Interviewer: The target is the mycothiol-dependent maleylpyruvate isomerase metal-binding domain-containing protein from an Anaerolineae bacterium.

Target sequence: MNPTDVLKYGHSFVTRTIDGLPFSNWEAAGVCGVWSVKDIIGHLAAYELMLTEVLAPFSGLRIESKIMPQIGQVGVAAFNDAQAASRQNLTPQQALTEYTNNFTYNQETVVPKIPAATWSQVGTLPWYGAEYSLDDYIVYSFYGHKREHSAEINVFKDRLKSG

Starting nanobody, numbered sequentially: QVQLQESGGGLVQAGESLRLSCAASGGISSIYTMGWFRQAPGKEREFVASILVDLGYTYAMDFVKGRFTISRDNSKNTLYLQMNSLKPEDTAVYYCAASPLVGIITRPEDYDYWGQGTQVTVSS

Predicted complex (target, then binder):
């Protein structure tokens, strides 16, 4: 599997889904639980920061790790809520810009530095599971994750049409 | 117009610490990322660290084992770079930079505003 393509097409689902959705609609709550579209995009931006930290050891980059220890301390649900809260004052455009910049850094700088053989080795993230590779990690936790949130946004868009 | 002024550079011996400061003024309400770069003689500007202003998230390329820490004092609009355990290879002009872009941005062209730089020289 080509990791660059997996991440590119996950991103493409997000961008295609939000394309043509006016920013005035991004503030409406209740798209994912209490979250708005803006909250979902900020959540995805935070996960791109997590991906940078997770992949950096395999790329030869020295990146300070802050997100994984925080998740270990407070758990995923509390981490997600804190990341959404910390971004509450961003505009929809700023949230989209952050997500795009974080994604682009991973796509253009981090991913290309990881050897092809490293992607397919199992057990490289022991905390994720000894039977899984980095390929599995990005497929399930990033590609699949972006598709799930894109589906939630599409349900919201259908509600806007039916009033 | 955003204006950036670095201070705190100088000559130090290997193993010592310095704290660089960068005072920001002007249209700073439009700035969402600030960072430090460095340029050794004959080399290109090299990204060191950045901070997402409103989020407080820091992103640092610590070239040697966690020695540099970026921080910001929001009340003073001042960016800091704490440099510990300095080595001769850290010798460079250090630049403060600012951008209206949000997110991880590490290329000099991503930053719109630059200070004049402050010299750090580390002798052995």
């Amino acid at each position: 599997m080509n990791p660059t393509d997996v991440l590119k097409y996950g991103h493409s689902f997000v961008t295609r889904t939000i394309d043509g959705l006016p920013f005035s609609n991004w503030e409406a709550a209740g798209v994912c639980g209490v979250w708005s579209v803006k909250d979902i995009i900020g959540h995805l931006a935070a996960y791109e920061l997590m991906l940078t930290e997770v992949l950096a050891p395999f790329s030869g980059l020295r990146i300070e790790s802050k997100i994984m220890p925080q998740i270990g301390q407070v758990g995923v649900a509390a981490f997600n809520d804190a990341q959404a809260a910390s971004r509450q004052n961003l505009t929809p455009q700023q949230a989209l810009t952050e997500y795009t910049n974080n994604f682009t850094y991973n796509q253009e700088t981090v991913v290309p530095k990881i050897p092809a053989a490293t992607w397919s080795q199992v057990g490289t993230l022991p905390w994720y599971g000894a039977e899984y590779s980095l390929d599995d990690y990005i497929v399930y936790s990033f590609y699949g994750h972006k598709r799930e949130h894109s589906a939630e946004i599409n349900v919201f868009k259908d509600r806007l049409k039916s009033g | 117009q955003v204006q950036l002024q670095e201070s705190g550079g100088g000559l130090v011996q290997a193993g010592e610490s310095l704290r660089l400061s960068c005072a920001a003024s002007g249209g700073i309400s439009s700035i969402y990322t600030m960072g430090w770069f460095r340029q050794a003689p004959g080399k290109e500007r090299e990204f060191v660290a950045s901070i997402l202003v409103d989020l407080g998230y820091t992103y640092a390329m610590d070239f040697v084992k966690g020695r540099f820490t970026i921080s910001r004092d929001n009340s003073k609009n001042t960016l800091y770079l704490q440099m510990n355990s300095l080595k001769p290879e850290d010798t460079a002009v250090y630049y403060c930079a600012a951008s209206p872009l949000v997110g991880i941005i590490t290329r000099p062209e991503d930053y719109d505003y630059w200070g004049q730089g402050t010299q750090v020289t580390v002798s052995s």

Designer: Every structure and binding effect here is computed rather than measured.

Interviewer: What does V102Y do in the binder's CDR3?

Designer: It comes out behind in the prediction. Valine rests against target E98, and its backbone hydrogen-bonds to target N101. The mutant has no reliable pose, but tyrosine may be too bulky beside that helix.

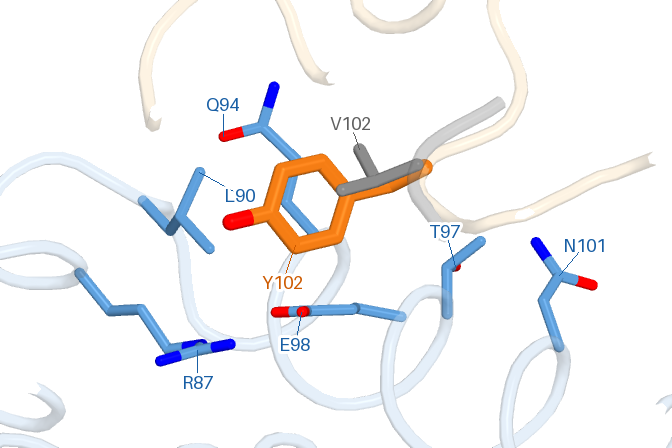
V102Y overlaid on the earlier pose near target Q94, E98 and N101, with the old side chain gray, the new one orange and the target blue. Throughout, dashed lines are the polar contacts of just the one model drawn; a bond that most other predictions lack is treated as absent in the text.

Interviewer: And G103R, next door?

Designer: Predicted binding is weaker. The glycine only grazes target E98, N101 and N102. Arginine could in principle pair with E98, but no dependable complex emerges, so there may be little room.

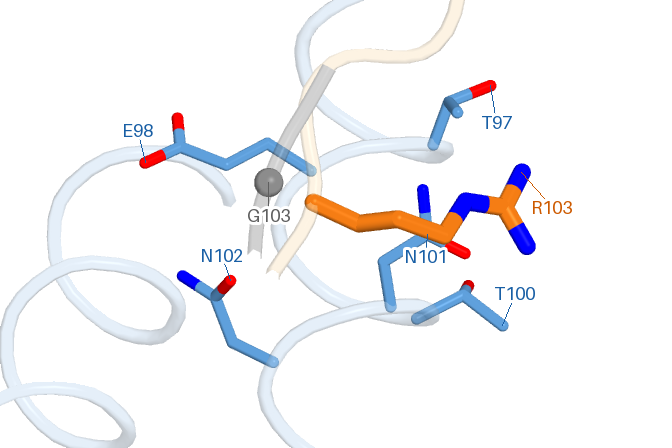
G103R overlaid on the earlier pose near target E98, N101 and N102.

Interviewer: What about an uncharged side chain, G103L?

Designer: That is a poorer predicted binder, with an uncertain placement. Since leucine also loses, arginine's charge is unlikely to be the whole explanation.

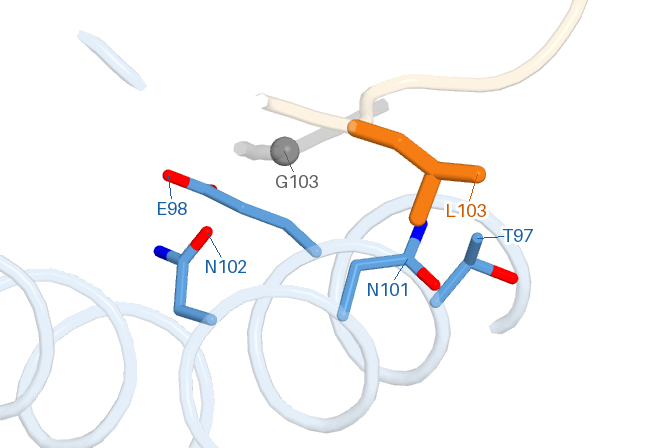
G103L overlaid on the earlier pose near target E98, N101 and N102.

Interviewer: How does I104V fare in the same loop?

Designer: It is a predicted loss. Isoleucine packs against target L49 and Y105, with a backbone hydrogen bond to target N102. The new contacts are unresolved, but valine, one carbon smaller, may underfill that hydrophobic patch.

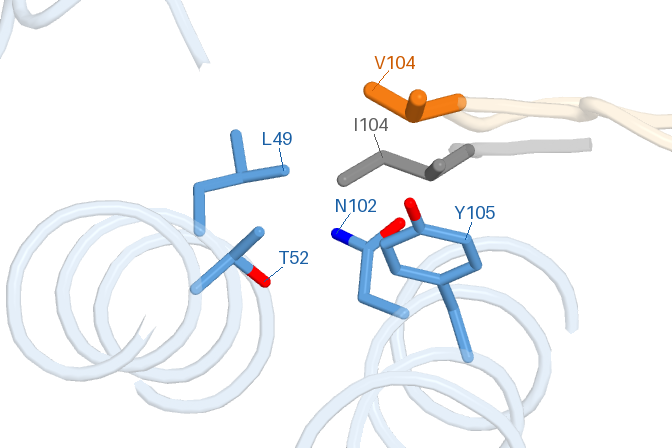
I104V overlaid on the earlier pose near target L49, N102 and Y105.

Interviewer: And G103H?

Designer: Histidine comes out behind in the prediction, without a trustworthy pose. Its ring can form hydrogen bonds, but probably needs more space than glycine occupies against the target helix.

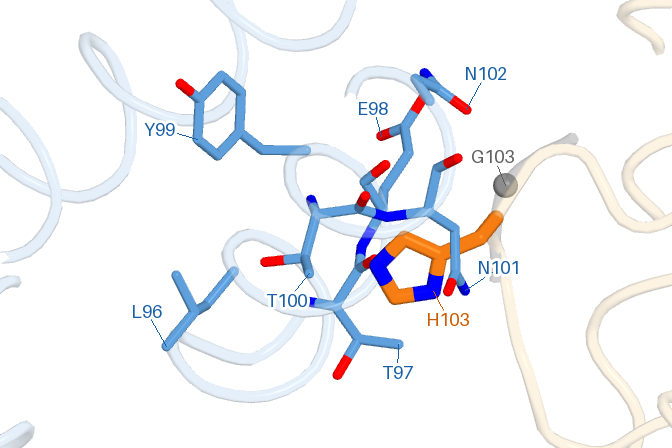
G103H overlaid on the earlier pose near target E98, N101 and N102.

Interviewer: What happens with L52R/T58Q/G103S?

Designer: Predicted binding is weaker. In the binder's CDR2, L52 brushes target E98 and T58 hydrogen-bonds to target K66. Both change along with the CDR3 glycine, and with no clear pose I cannot separate their effects.

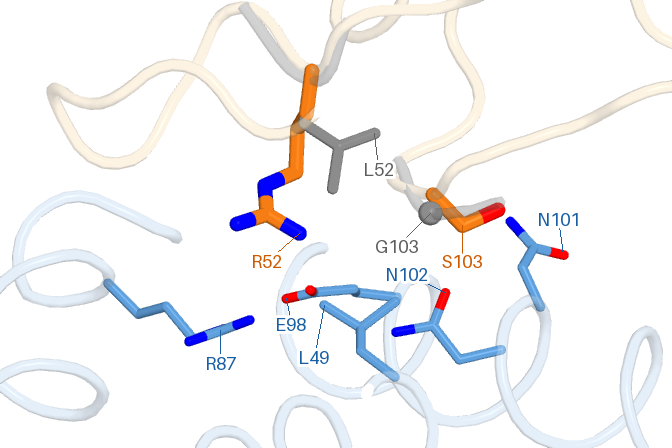
G103S and L52R overlaid on the earlier pose near target L49, E98 and N102.

Interviewer: And L52G/Y57R/I105L?

Designer: This candidate is a poorer predicted binder. Binder Y57 lies against target L49 and I67 and hydrogen-bonds to target E53, while binder I105 leans on target N101. Trading an aromatic ring for a charge may hurt, as may trimming binder L52, but the new arrangement is too uncertain to tell.

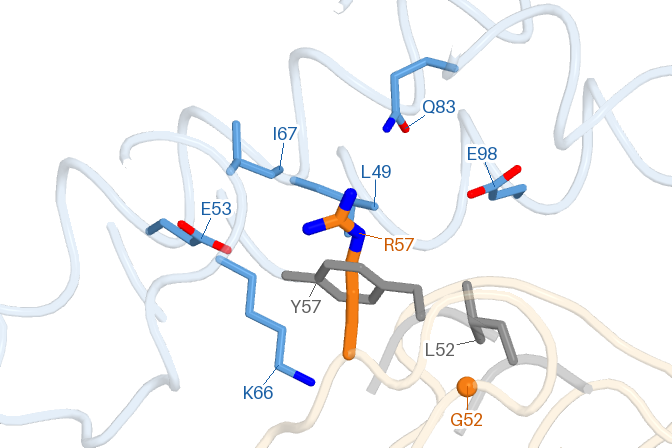
Y57R and L52G near target L49, E53 and I67.

Interviewer: What about Y32I/Y59V/G103P?

Designer: The result is a predicted loss. Binder Y32, in CDR1, packs against and hydrogen-bonds to target Q94. Binder Y59, in CDR2, touches target I63 and Y105, hydrogen-bonding to the latter. Both hydroxyls disappear and proline restricts the CDR3 backbone. Any of these could explain the lack of a reliable pose.

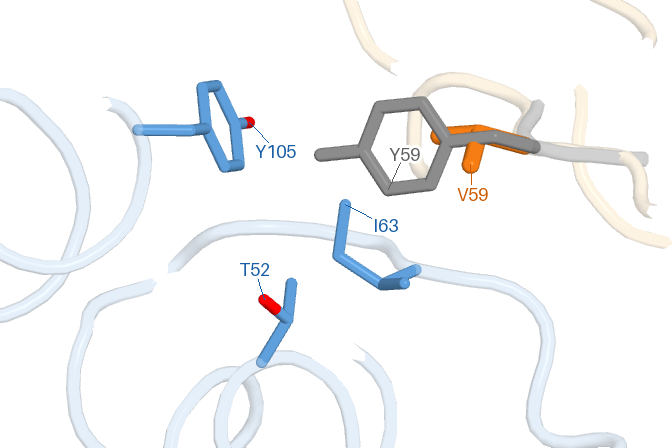
Y59V overlaid on the earlier pose near target I63 and Y105.

Interviewer: And Y59M/V102Q/G103L?

Designer: It comes out behind in the prediction, with no settled placement. G103L already loses alone, so this says little about methionine replacing the ring beside target Y105, or glutamine beside target E98.

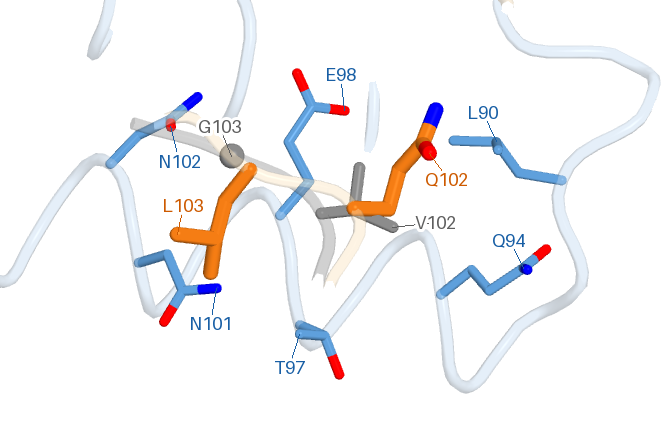
V102Q and G103L overlaid on the earlier pose near target E98, N101 and N102.

Interviewer: How does L55N/Y57F/V102P compare?

Designer: Predicted binding is much stronger, and this becomes the best design so far. Binder F57 gives up tyrosine's hydrogen bond to target E53, but packs against target T52 and I63 as well as L49 and I67. Binder P102 keeps the backbone bond to target N101 and extends its packing from E98 to Q94 and T97. A nonpolar ring plausibly suits the first patch, while proline may steady CDR3.

Binder L55 rested on target S86 and R87, whereas N55 only skims L49 and R87. Binder L52 now packs against target L49. The gain comes despite binder T58 losing its bond to target K66, and binder Y59 losing its packing on target I63 and its bond to target Y105. No single mutation can take the credit.

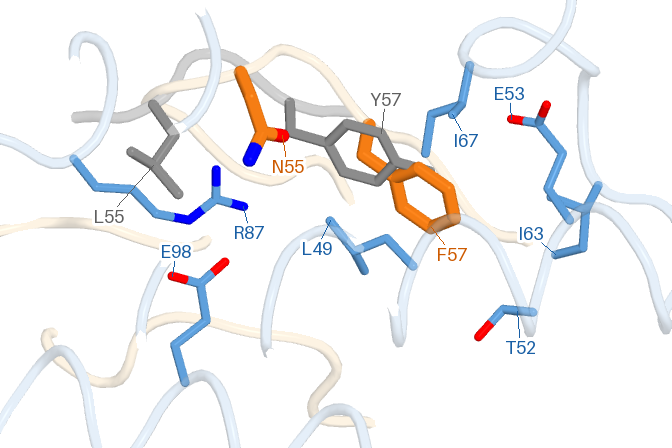
Y57F and L55N near target L49, T52, E53, I63, I67 and R87.

Interviewer: With those three carried forward, what does N55Q/P102V/G103I do?

Designer: It is a far poorer predicted binder, with no dependable pose. It lengthens binder residue 55, removes the proline lying along target Q94, T97 and E98, and puts a branched side chain in glycine's place. Crowding at binder position 103 would fit the earlier candidates, though it isn't isolated here.

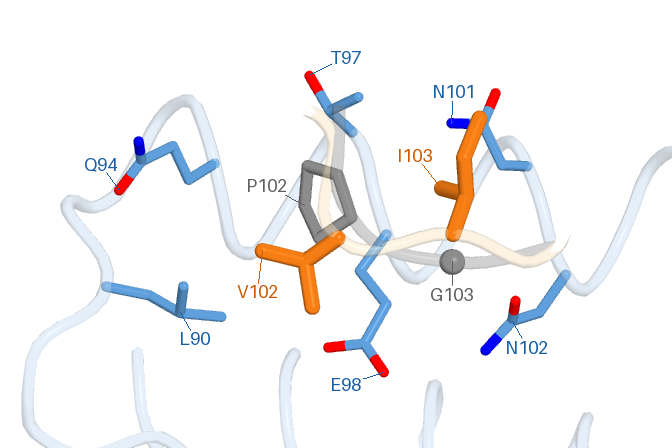
P102V and G103I overlaid on the earlier pose near target Q94, T97, E98 and N101.

Interviewer: What about G103S alone?

Designer: That brings a large predicted loss against the best design so far. Even with a side chain this small, the placement becomes uncertain. I infer that the loop needs either glycine's close approach to target E98, N101 and N102, or backbone angles that other residues disfavor.

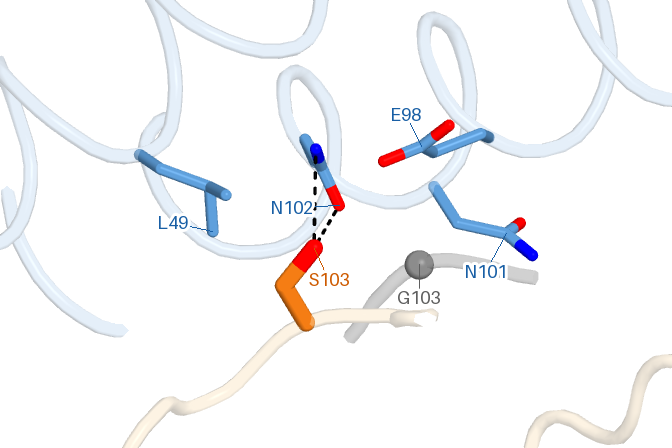
G103S near target E98, N101 and N102.

Interviewer: And T106I, further along CDR3?

Designer: It comes out ahead in the prediction and becomes the best design so far. Both threonine and isoleucine pack against target Y105, and the larger, nonpolar isoleucine may suit that aromatic ring better. The contacts alone don't explain the gain, since no new partner appears and binder G56 loses a backbone hydrogen bond to target K66.

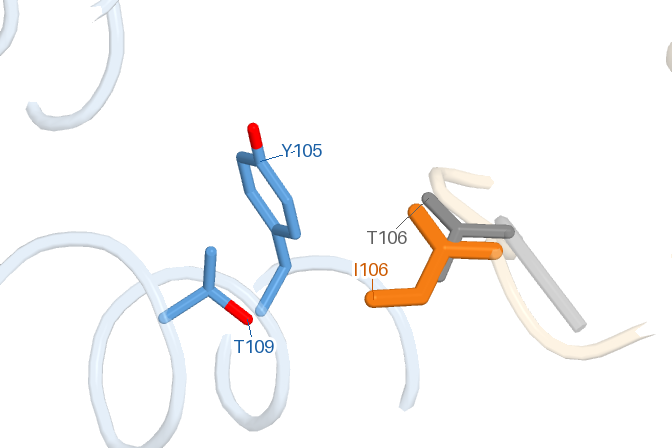
T106I near target Y105 and T109.

Interviewer: Keeping I106, how does L52I/G56S/I104Y fare?

Designer: Predicted binding is much weaker. Binder L52 and I104 both rest on target L49, and binder G56 just reaches target K66. Changing the branching at 52 and enlarging 104 may spoil a close fit, but no reliable pose confirms that or excludes a role for the serine.

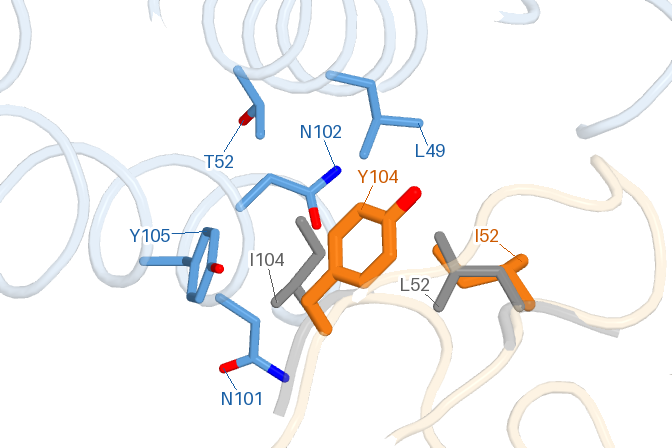
I104Y and L52I near target L49, N102 and Y105.

Interviewer: And F57Y/P102L/I104L?

Designer: This candidate comes out far behind in the prediction, with its contacts unresolved. It returns a hydroxyl to the ring beside target I63 and I67, removes proline's rigidity, and reshapes the side chain between target L49 and Y105. Their individual costs are unknown.

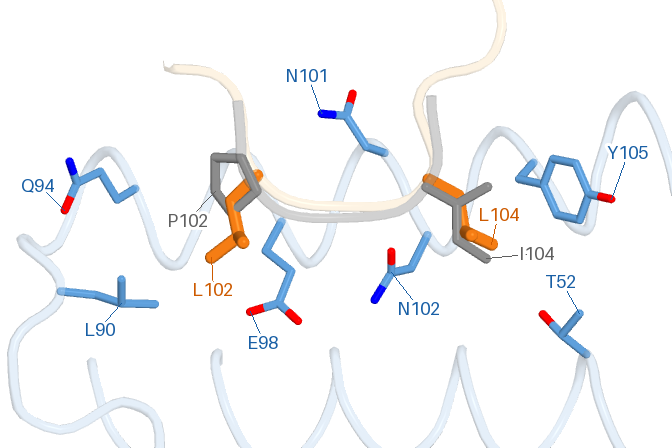
P102L and I104L near target Q94, E98, N102 and Y105.

Interviewer: What does G103E do?

Designer: It is a large predicted loss, with no convincing pose. Glutamate would bring a negative charge near target E98. Positive and neutral replacements lose too, however, so limited space or backbone geometry is the likelier shared cause.

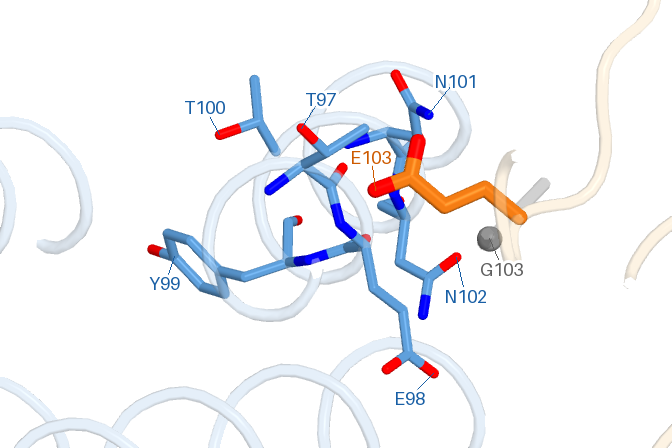
G103E overlaid on the earlier pose near target E98, N101 and N102.

Interviewer: Which design is best overall?

Designer: The one carrying L55N/Y57F/V102P/T106I. It is a far better predicted binder than the start, and its interface is modelled with confidence.

Its sequence is: QVQLQESGGGLVQAGESLRLSCAASGGISSIYTMGWFRQAPGKEREFVASILVDNGFTYAMDFVKGRFTISRDNSKNTLYLQMNSLKPEDTAVYYCAASPLPGIIIRPEDYDYWGQGTQVTVSS

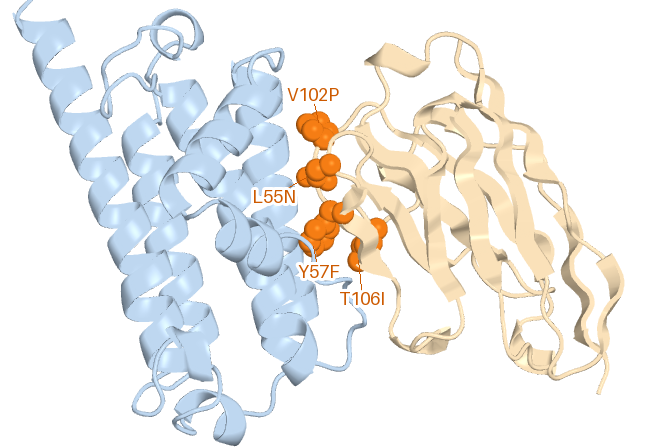
The whole final complex, with the target pale blue, the binder pale orange and the side chains that differ from the start as orange spheres.

Interviewer: So what does this target want from a binder?

Designer: The predictions favor closely fitted nonpolar side chains. In the binder's CDR2, F57 covers target L49, T52, I63 and I67, with binder L52 also against L49. In CDR3, P102 lies along target Q94, T97 and E98, although proline and phenylalanine are supported only as part of a joint change with N55. Binder I104 sits against target L49 and Y105, binder I105 against target N101, and binder I106 against target Y105, where isoleucine is preferred to threonine.

Backbone hydrogen bonds from binder P102 and I104 to target N101 and N102, respectively, hold the loop along the helix. Elsewhere, binder Y32 packs against target L90, and framework D62 forms a salt bridge with target K113.

The predictions argue against tyrosine at binder position 102, against shortening I104 to valine, and most consistently against putting a side chain in place of G103.